The target is the ribosomal-protein-alanine acetyltransferase of Pseudoramibacter alactolyticus: MADEVLSLSFFSLRPMTRGDIAQVLTIDRAAGLIPWKETSFLQEIKNPLAHYMVIEHSSEQEQALQMVGFAGEWCVVDEAQIMKVAVLPDWQQRGLGRRLMKVMMDHARLNGCTKMTLEVKQKNHQALKLYRHLGFEIIGKREQYYPDGSNAYLMSVPL

The starting binder is a nanobody, numbered sequentially along its chain: QVQLQESGGGLVQAGGSLRLSCAASGSAFNVNFMGWYRQAPGKQREFVAISFFWSNYYAGSVKGRFTISRDNAKNTVYLQMNSLEPEDTAVYYCNVKVAGQPYWGQGTQVTVSA

The two are predicted to dock like this:
């Protein structure tokens, strides 16, 4: 009875630290459309306007933590900007991207932001569906914004 | 690949002006996100000015004195610093976002003497 309850898995979020960067890079390469360089993540940890979180899966059976995703934002005066949201492919389609986004939106509200903006590839239909479900609306478009020539939508939500 | 190089720092007397430059190599800098941060000895790096889409943001301590701008033909972003005070003494770092990824410069020293 107790062992069956202890075998249940669950997820938790915590701030990203320098020690996380190797695993963050692994997730970014596996999940992201355009992965970042290590130096970008290292500098973001030093950025006073940045807030980066990791999401970990714990299996009580193995007594181990696995980082399965991360997200980050900039909070600038009254506007928050999502910098990246990434979840390992094997862990996608389980609401983890939505949970990361809700934590980012809550943090932005607590820091006085009244809106949140983001950039997303025009053809990233999975991400667009998530953001529209969270109340984001398209407010603009940037032609050939990404290195592969793809366009970006600019999206915004009131907080 | 994007690399940033700050320049234009130096020693100036209080009340003076400096213009910092951040030259980029690689990708073009059409209407990209850009910003300036600074770090004084023994202090945390702090926000100075950010330009993002339709808005410019300034730290309260520099508002009205500093202006962020760019020259797309030269792939260069600027920080015009007027009415400088000794408290503005710091290493100034340029920051840009290209295709969603942030990049940082090496920094340029600004020293304002009384």
């Amino acid at each position: 009875m107790a062992d069956e309850v202890l075998s249940l898995s669950f997820f938790s979020l915590r701030p990203m630290t320098r020690g996380d960067i190797a695993q963050v890079l692994t997730i970014d390469r596996a999940a992201g459309l355009i992965p970042w360089k290590e130096t970008s993540f290292l500098q973001e940890i030093k950025n006073p306007l940045a807030h980066y979180m990791v999401i970990e899966h714990s299996s009580e059976q193995e007594q181990a933590l696995q980082m399965v995703g991360f997200a980050g934002e900039w909070c600038v005066v009254d506007e928050a900007q999502i910098m990246k949201v990434a979840v390992l492919p094997d862990w996608q389609q389980r609401g983890l991207g939505r949970r990361l986004m809700k934590v980012m939106m809550d943090h932005a509200r607590l820091n006085g932001c009244t809106k949140m903006t983001l950039e997303v590839k025009q053809k990233n239909h999975q991400a667009l569906k998530l953001y529209r479900h969270l109340g984001f609306e398209i407010i603009g478009k940037r032609e050939q914004y990404y290195p592969d020539g793809s366009n970006a939508y600019l999206m915004s939500v009131p907080l | 690949q994007v690399q940033l190089q700050e320049s234009g720092g130096g020693l100036v007397q209080a009340g003076g002006s400096l213009r910092l430059s951040c030259a980029a190599s690689g990708s073009a800098f059409n209407v990209n996100f850009m910003g300036w941060y600074r770090q004084a000895p023994g202090k945390q790096r702090e926000f100075v000015a950010i330009s993002f889409f339709w808005s410019n943001y300034y730290a309260g301590s520099v508002k009205g004195r500093f202006t962020i701008s760019r020259d797309n033909a030269k792939n260069t972003v600027y920080l015009q610093m007027n009415s400088l005070e000794p408290e503005d003494t710091a290493v100034y770092y340029c920051n840009v976002k290209v295709a969603g990824q942030p990049y940082w410069g090496q920094g340029t020293q600004v020293t304002v003497s009384a």

All structures here are computed, and every verdict on binding is a prediction drawn from a modeled interface, not a measurement.

The first candidate is S55R+K97F. Binder S55, in CDR2, has no lasting target contact, while K97, in CDR3, lies against target M83 and forms a salt bridge with E119. Carrying both mutations, the binder forms a predicted interaction about as strong as that of the starting design, which remains the incumbent. R55 pairs with the target's acidic D78 and E79, and F97 rests against M83 and E119. The new salt bridges may be offset by losing the old one, along with hydrogen bonds from binder G100 and Q101.

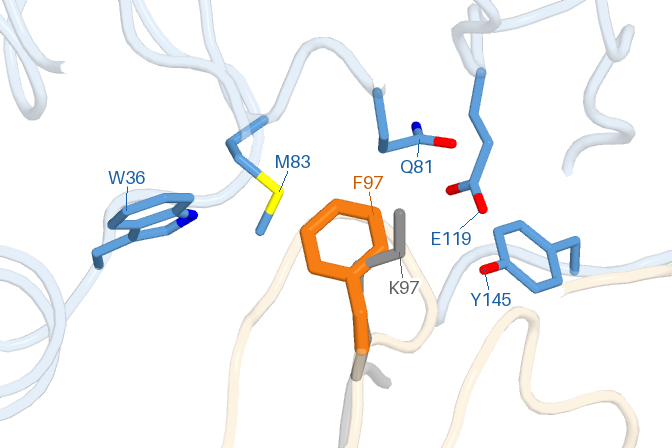
K97F is shown near target M83 and E119, with the old side chain gray, the new one orange and target residues blue. Only one of the repeated predictions is pictured each time, with dashes for its possible hydrogen bonds; some don't hold up in repeat predictions, and the text doesn't count them.

In F53L+G100S, CDR2 gives up a ring that contacts target R142 and L154, and CDR3 a glycine whose backbone hydrogen-bonds to target Y145. The mutations are predicted to spare affinity, and the incumbent stays. L53 only grazes its former partners, but S100 hydrogen-bonds to target E119 and Y146, possibly in compensation.

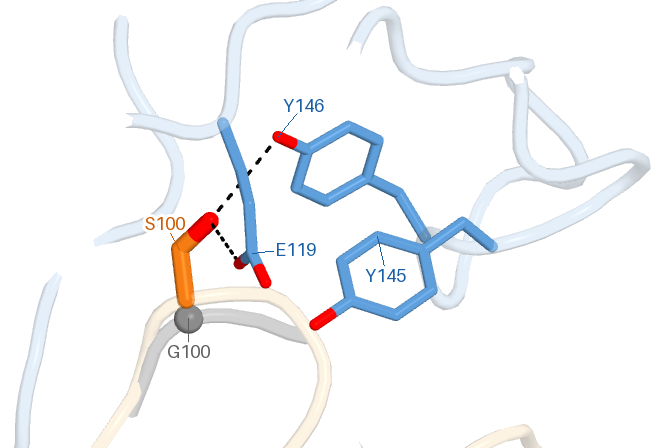
G100S is shown with target E119, Y145 and Y146.

Next comes F52A+P102W. Binder F52, in CDR2, lies against target E79 and Q81. P102, in CDR3, nestles among target W36, S40, E44, W74 and M83, with a backbone hydrogen bond to S40. Introducing the pair decreases predicted affinity, so it is dropped. A52 scarcely reaches the target, and W102 keeps the hydrophobic partners but loses S40 and E44. Alanine may be too small for its site, tryptophan too large for its own, or both.

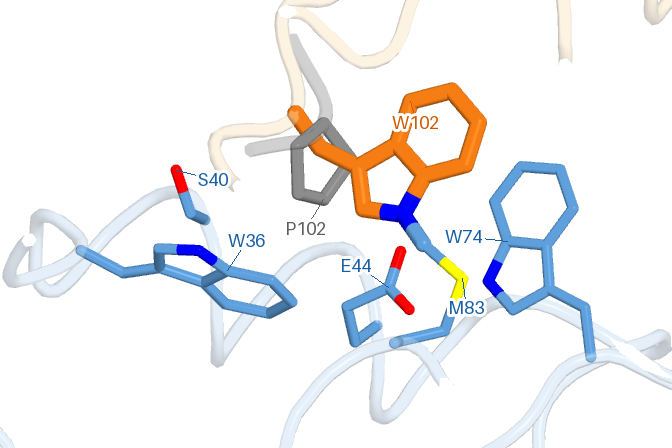
P102W is shown with target W36, S40, E44, W74 and M83.

I50K+K97R+G100A alters binder I50, a CDR2 residue touching target V76, along with the K97 salt bridge and the G100 hydrogen bond. The modeled interaction is weaker than the incumbent's, and the candidate is discarded. K50 leaves V76, R97 keeps M83 but trades the E119 salt bridge for a hydrogen bond to target Q81, and A100 makes only glancing contacts. Placing a charge at a hydrophobic contact is one plausible cause among three.

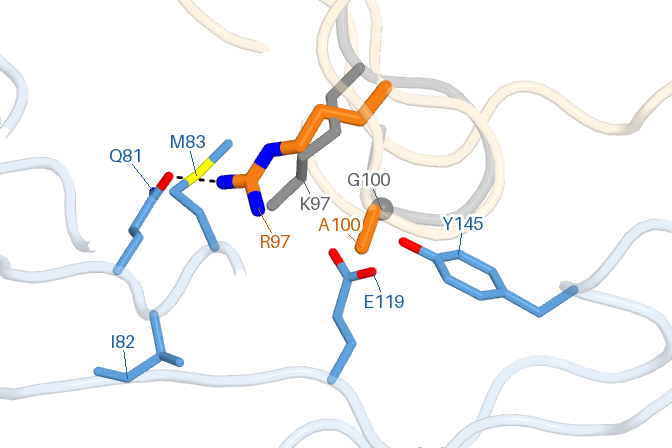
K97R and G100A are shown with target Q81, M83, E119 and Y145.

F53Q+N95M+A99P replaces binder F53 and two CDR3 residues: N95, which brushes target W74, and A99, which touches Y146. These mutations compromise predicted affinity and are not kept. M95 settles against W74 and P99 against target Y145, but Q53 loses R142 and L154, and binder G100 loses its hydrogen bond. Proline may constrain the loop unfavorably, although its effect is not isolated.

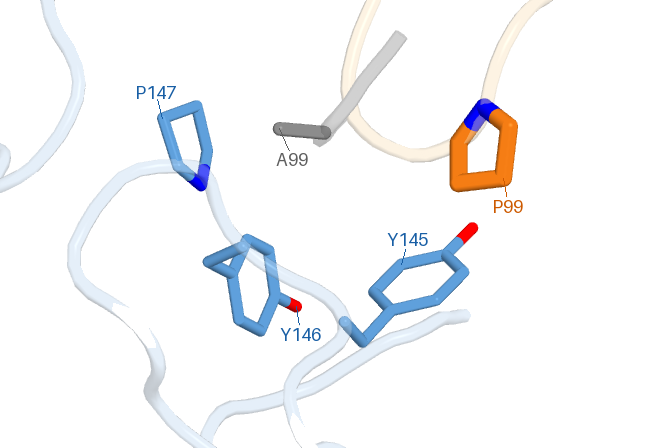
A99P is shown with target Y145, Y146 and P147.

F53L+P102R again changes the binder's contact with target R142 and L154, together with the proline lodged between target W36, W74 and M83. Introducing them sharply decreases predicted affinity, and the incumbent stands. The model yields no reliable placement of the binder. Because F53L was tolerated alongside G100S, suspicion falls on R102, whose charge would be costly to bury in a largely hydrophobic pocket.

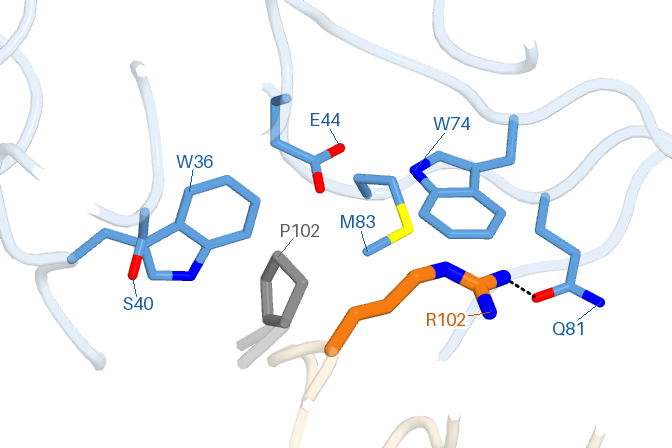
P102R is shown with target W36, E44, W74 and M83.

F53N+K97F removes the ring beside target R142 and L154 and the lysine paired with target E119. Carrying these changes, the binder matches the incumbent in predicted strength and does not replace it. N53 hydrogen-bonds to target E79, while F97 contacts W74 and M83. Neither original side chain appears indispensable when its replacement finds other partners.

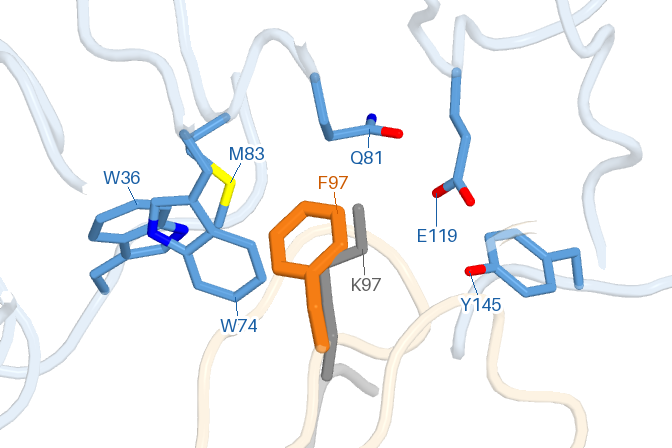
K97F is shown with target W74, M83 and E119.

W54Q+K97E+G100N changes binder W54, a CDR2 residue without a stable contact, as well as K97 and G100, the partners of target E119 and Y145. The mutations are predicted to spare affinity, leaving the incumbent in place. Q54 also stays clear of the target. E97 sits near the like charge of E119, yet contacts W74 and M83 and hydrogen-bonds to Y145. N100 bonds to target W36, E119 and Y146, which may help balance the repulsion.

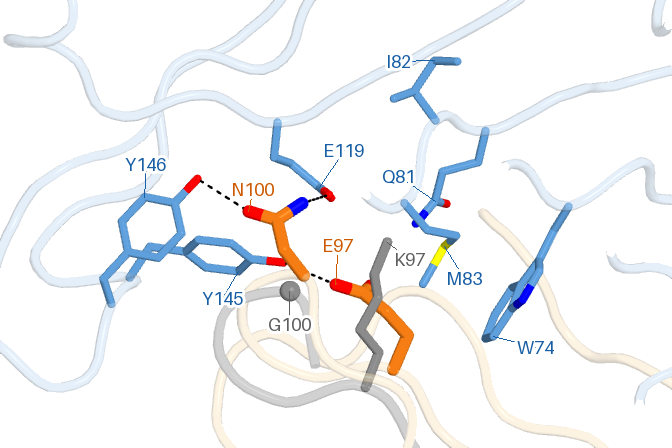
K97E and G100N are shown with target M83, E119, Y145 and Y146.

F33I+F53R+P102L involves three binder loops: F33 in CDR1 touches target W74, F53 touches R142 and L154, and P102 occupies the pocket by W36. Introducing the three increases predicted affinity, and this candidate becomes the incumbent. I33 contacts both W74 and Q81, and R53 keeps L154. L102 touches target W36, E44, W74 and M83 while preserving the backbone hydrogen bond to S40. Leucine plausibly fills the pocket without crowding it, though the credit belongs to the set.

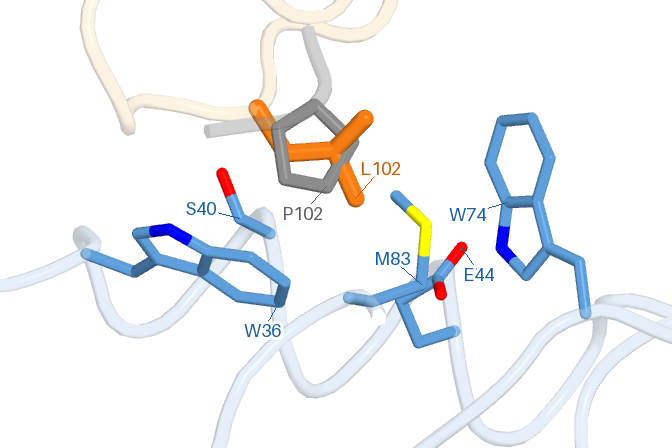
P102L is shown with target W36, S40, E44, W74 and M83.

Y57W+V98S is built on this new background. Binder Y57, in CDR2, covers target V76 and V77 and hydrogen-bonds to D78 and E79, while V98, in CDR3, skims target Y145. The resulting interaction is predicted to be weaker, so the incumbent stays. W57 retains both valines but neither hydrogen bond, and S98 remains marginal. The larger ring may fit this edge poorly, or serine may support the loop less well.

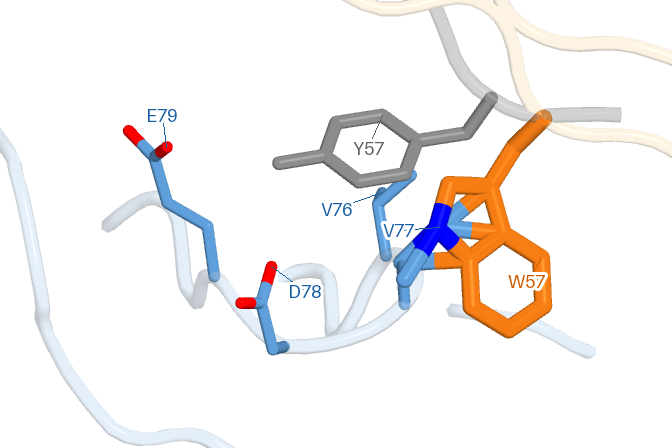
Y57W is shown with target V76, V77, D78 and E79.

V31I+F52W+L102F enlarges three binder residues. V31, in CDR1, grazes target R142, F52 now contacts W74, V76, E79 and Q81, and L102 fills the pocket. The mutations compromise predicted affinity and are set aside. I31 has no persistent contact, and W52 gains a hydrogen bond to Q81 but loses W74 and V76. Like W102 earlier, F102 loses the backbone bond to target S40, suggesting that aromatic bulk displaces the loop.

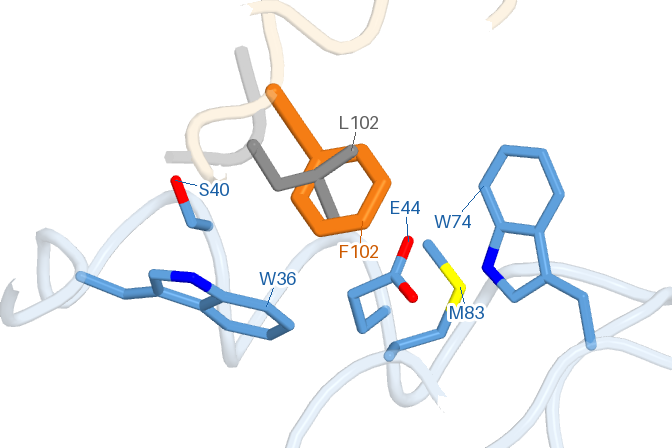
L102F is shown with target W36, S40, E44, W74 and M83.

Y57R+Q101Y+L102R replaces the binder's tyrosine over target V76 and V77, its pocket leucine, and Q101, a CDR3 residue that contacts target I34 and W36 and bonds to the P35 backbone. Introducing them greatly decreases predicted affinity, and none is kept. No trustworthy complex emerges. This second such result with R102 supports the inference that the pocket resists arginine, although the other mutations may contribute.

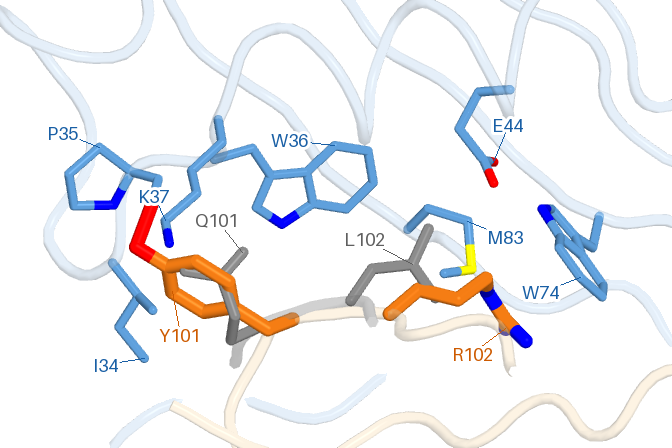
L102R and Q101Y are shown with target I34, P35, W36, W74 and M83.

S55R+K97F now returns on the current incumbent, where binder S55 lightly touches target E79, and K97 contacts M83 and bonds to its backbone. Carrying the pair, the binder forms a stronger predicted interaction and becomes the incumbent. R55 makes salt bridges with target D78 and E79, F97 lies against M83, and binder A99 gains contacts with Y145 and Y146. Why was the same pair neutral before? In this background K97 has no salt bridge with E119 to lose, so replacing it probably costs less.

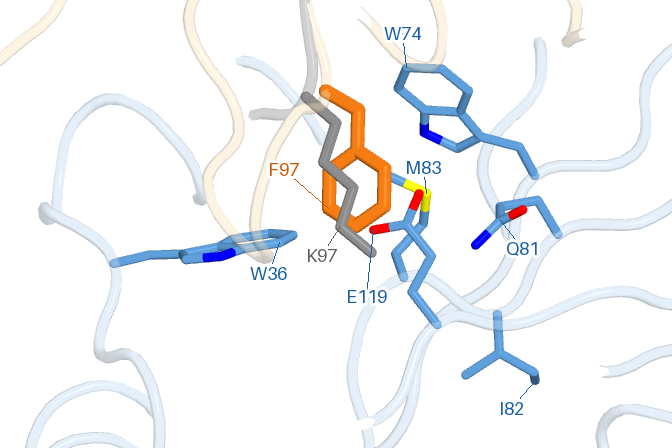
K97F is shown with target W36, W74, M83 and E119.

W54E+F97Y+L102P changes binder W54, which now touches target L154, F97 beside M83, and the pocket leucine. The mutations compromise predicted affinity and are not adopted. E54 loses contact, while Y97 touches both W74 and M83. P102 keeps target W36, E44 and the S40 hydrogen bond but no longer reaches W74 or M83. Reduced hydrophobic contact at binder positions 54 and 102 is a likely explanation.

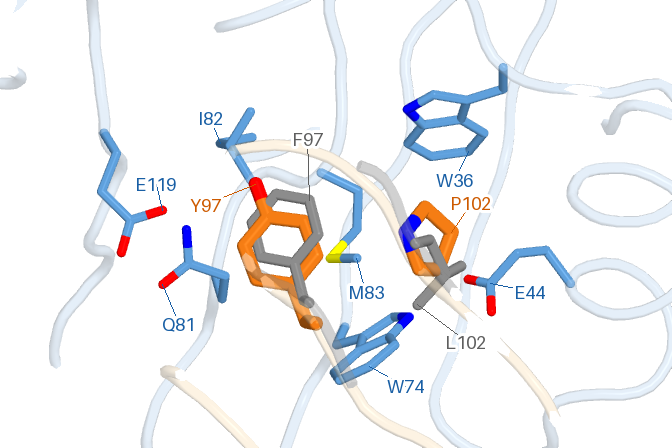
L102P and F97Y are shown with target W36, E44, W74 and M83.

In N32Q+F52L, the old CDR1 asparagine hydrogen-bonds to target E119 and R142, and the old phenylalanine contacts V76, E79 and Q81. Introducing the pair increases predicted affinity, making this the new incumbent. Q32 rests against R142, L52 keeps V76 and E79, and binder framework residue Y37 regains target N47. Several polar interactions disappear, including the salt bridge between binder R55 and target E79, so the contacts do not readily explain the gain.

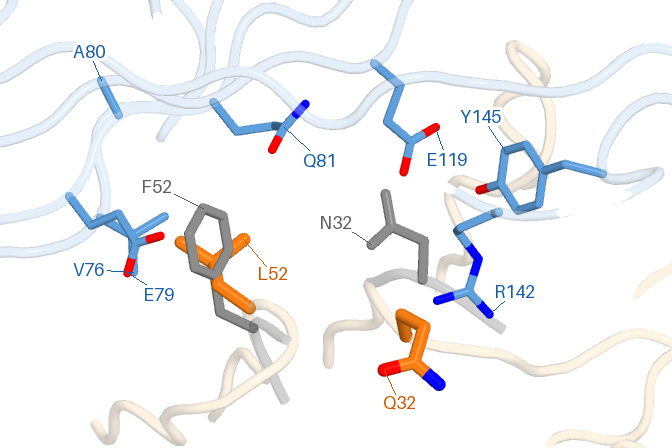
F52L and N32Q are shown with target V76, E79, Q81, E119 and R142.

Y57L+N95D replaces the binder's ring over the target's V76 to E79 stretch and an asparagine that now rests against target W74. The modeled interaction is far weaker than the incumbent's, and the candidate is dropped. The binder shifts position, L57 retains only V76, and D95 loses contact. Removing the ring, placing a charge near W74, or both may unseat the interface.

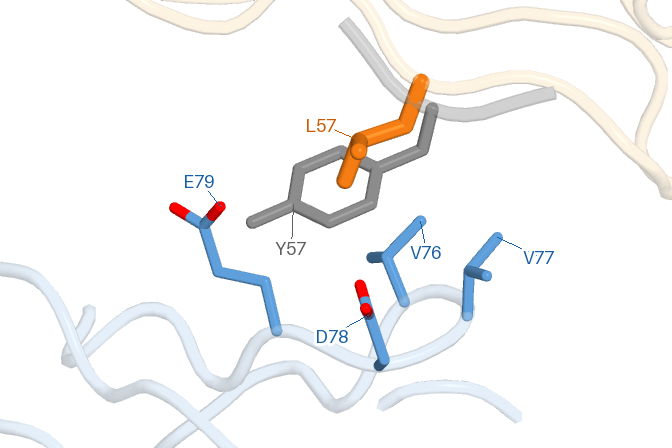
Y57L is shown with target V76, V77, D78 and E79, with the old binder overlaid on the new pose.

Y57F+G100E removes the hydroxyl from binder Y57, the hydrogen-bonding partner of target D78 and E79, and changes G100, whose backbone now bonds to target W36. The mutations are predicted to spare affinity, so the incumbent remains. F57 contacts V76, V77 and E79, and binder R55 recovers its salt bridge with E79. E100 keeps the backbone bond, touches target I34 and E119, and hydrogen-bonds to Y146. The ring at position 57 thus seems more important than its hydroxyl, although the added contacts could mask a loss.

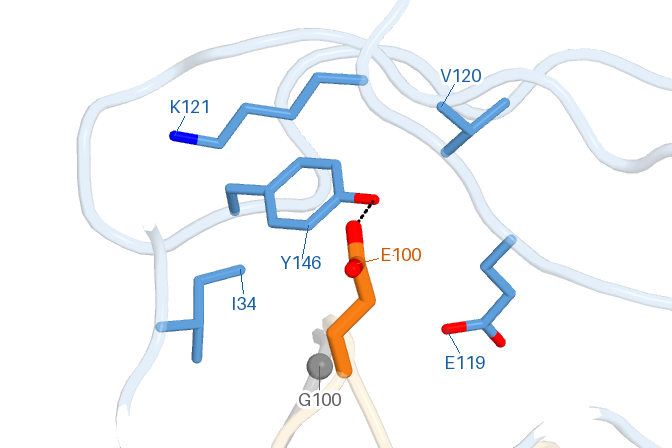
G100E is shown with target I34, E119 and Y146.

The best design carries N32Q+F33I+F52L+F53R+S55R+K97F+P102L. Its interface is modeled with confidence, and it is predicted to bind far better than the starting nanobody: QVQLQESGGGLVQAGGSLRLSCAASGSAFNVQIMGWYRQAPGKQREFVAISLRWRNYYAGSVKGRFTISRDNAKNTVYLQMNSLEPEDTAVYYCNVFVAGQLYWGQGTQVTVSA

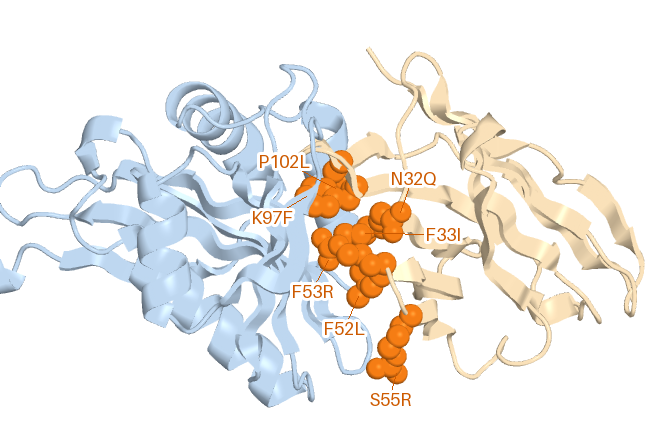
The final complex is shown with the target pale blue, the binder pale orange and the side chains that differ from the start as orange spheres.

The predictions favor a binder that fills the pocket formed by target W36, W74 and M83 with a medium-sized aliphatic side chain, leucine at position 102, while keeping the backbone hydrogen bond to target S40. Around it they favor I33 and the uncharged N95 against target W74, and F97 against M83. Along the target's V76 to E79 stretch, they favor hydrophobic I50 and L52, a tyrosine or phenylalanine ring at 57, and a positive R55 facing D78. In the best design, binder R53 also pairs with target E119, W54 covers I139 and L154, V98 and A99 meet Y145, and framework residues Y37, R45, F47 and W104 hold the target's Q43 to L49 region. Binder position 100 tolerates several polar side chains.

The predictions most strongly disfavor candidates with arginine at binder position 102 or no aromatic ring at 57. Candidates with aromatic residues at 102, alanine or tryptophan at 52, tryptophan at 57, or a charge at 50, 54 or 95 also fare worse. Because every mutation travels with others, these preferences are inferences, and as S55R+K97F shows, they can depend on the rest of the binder.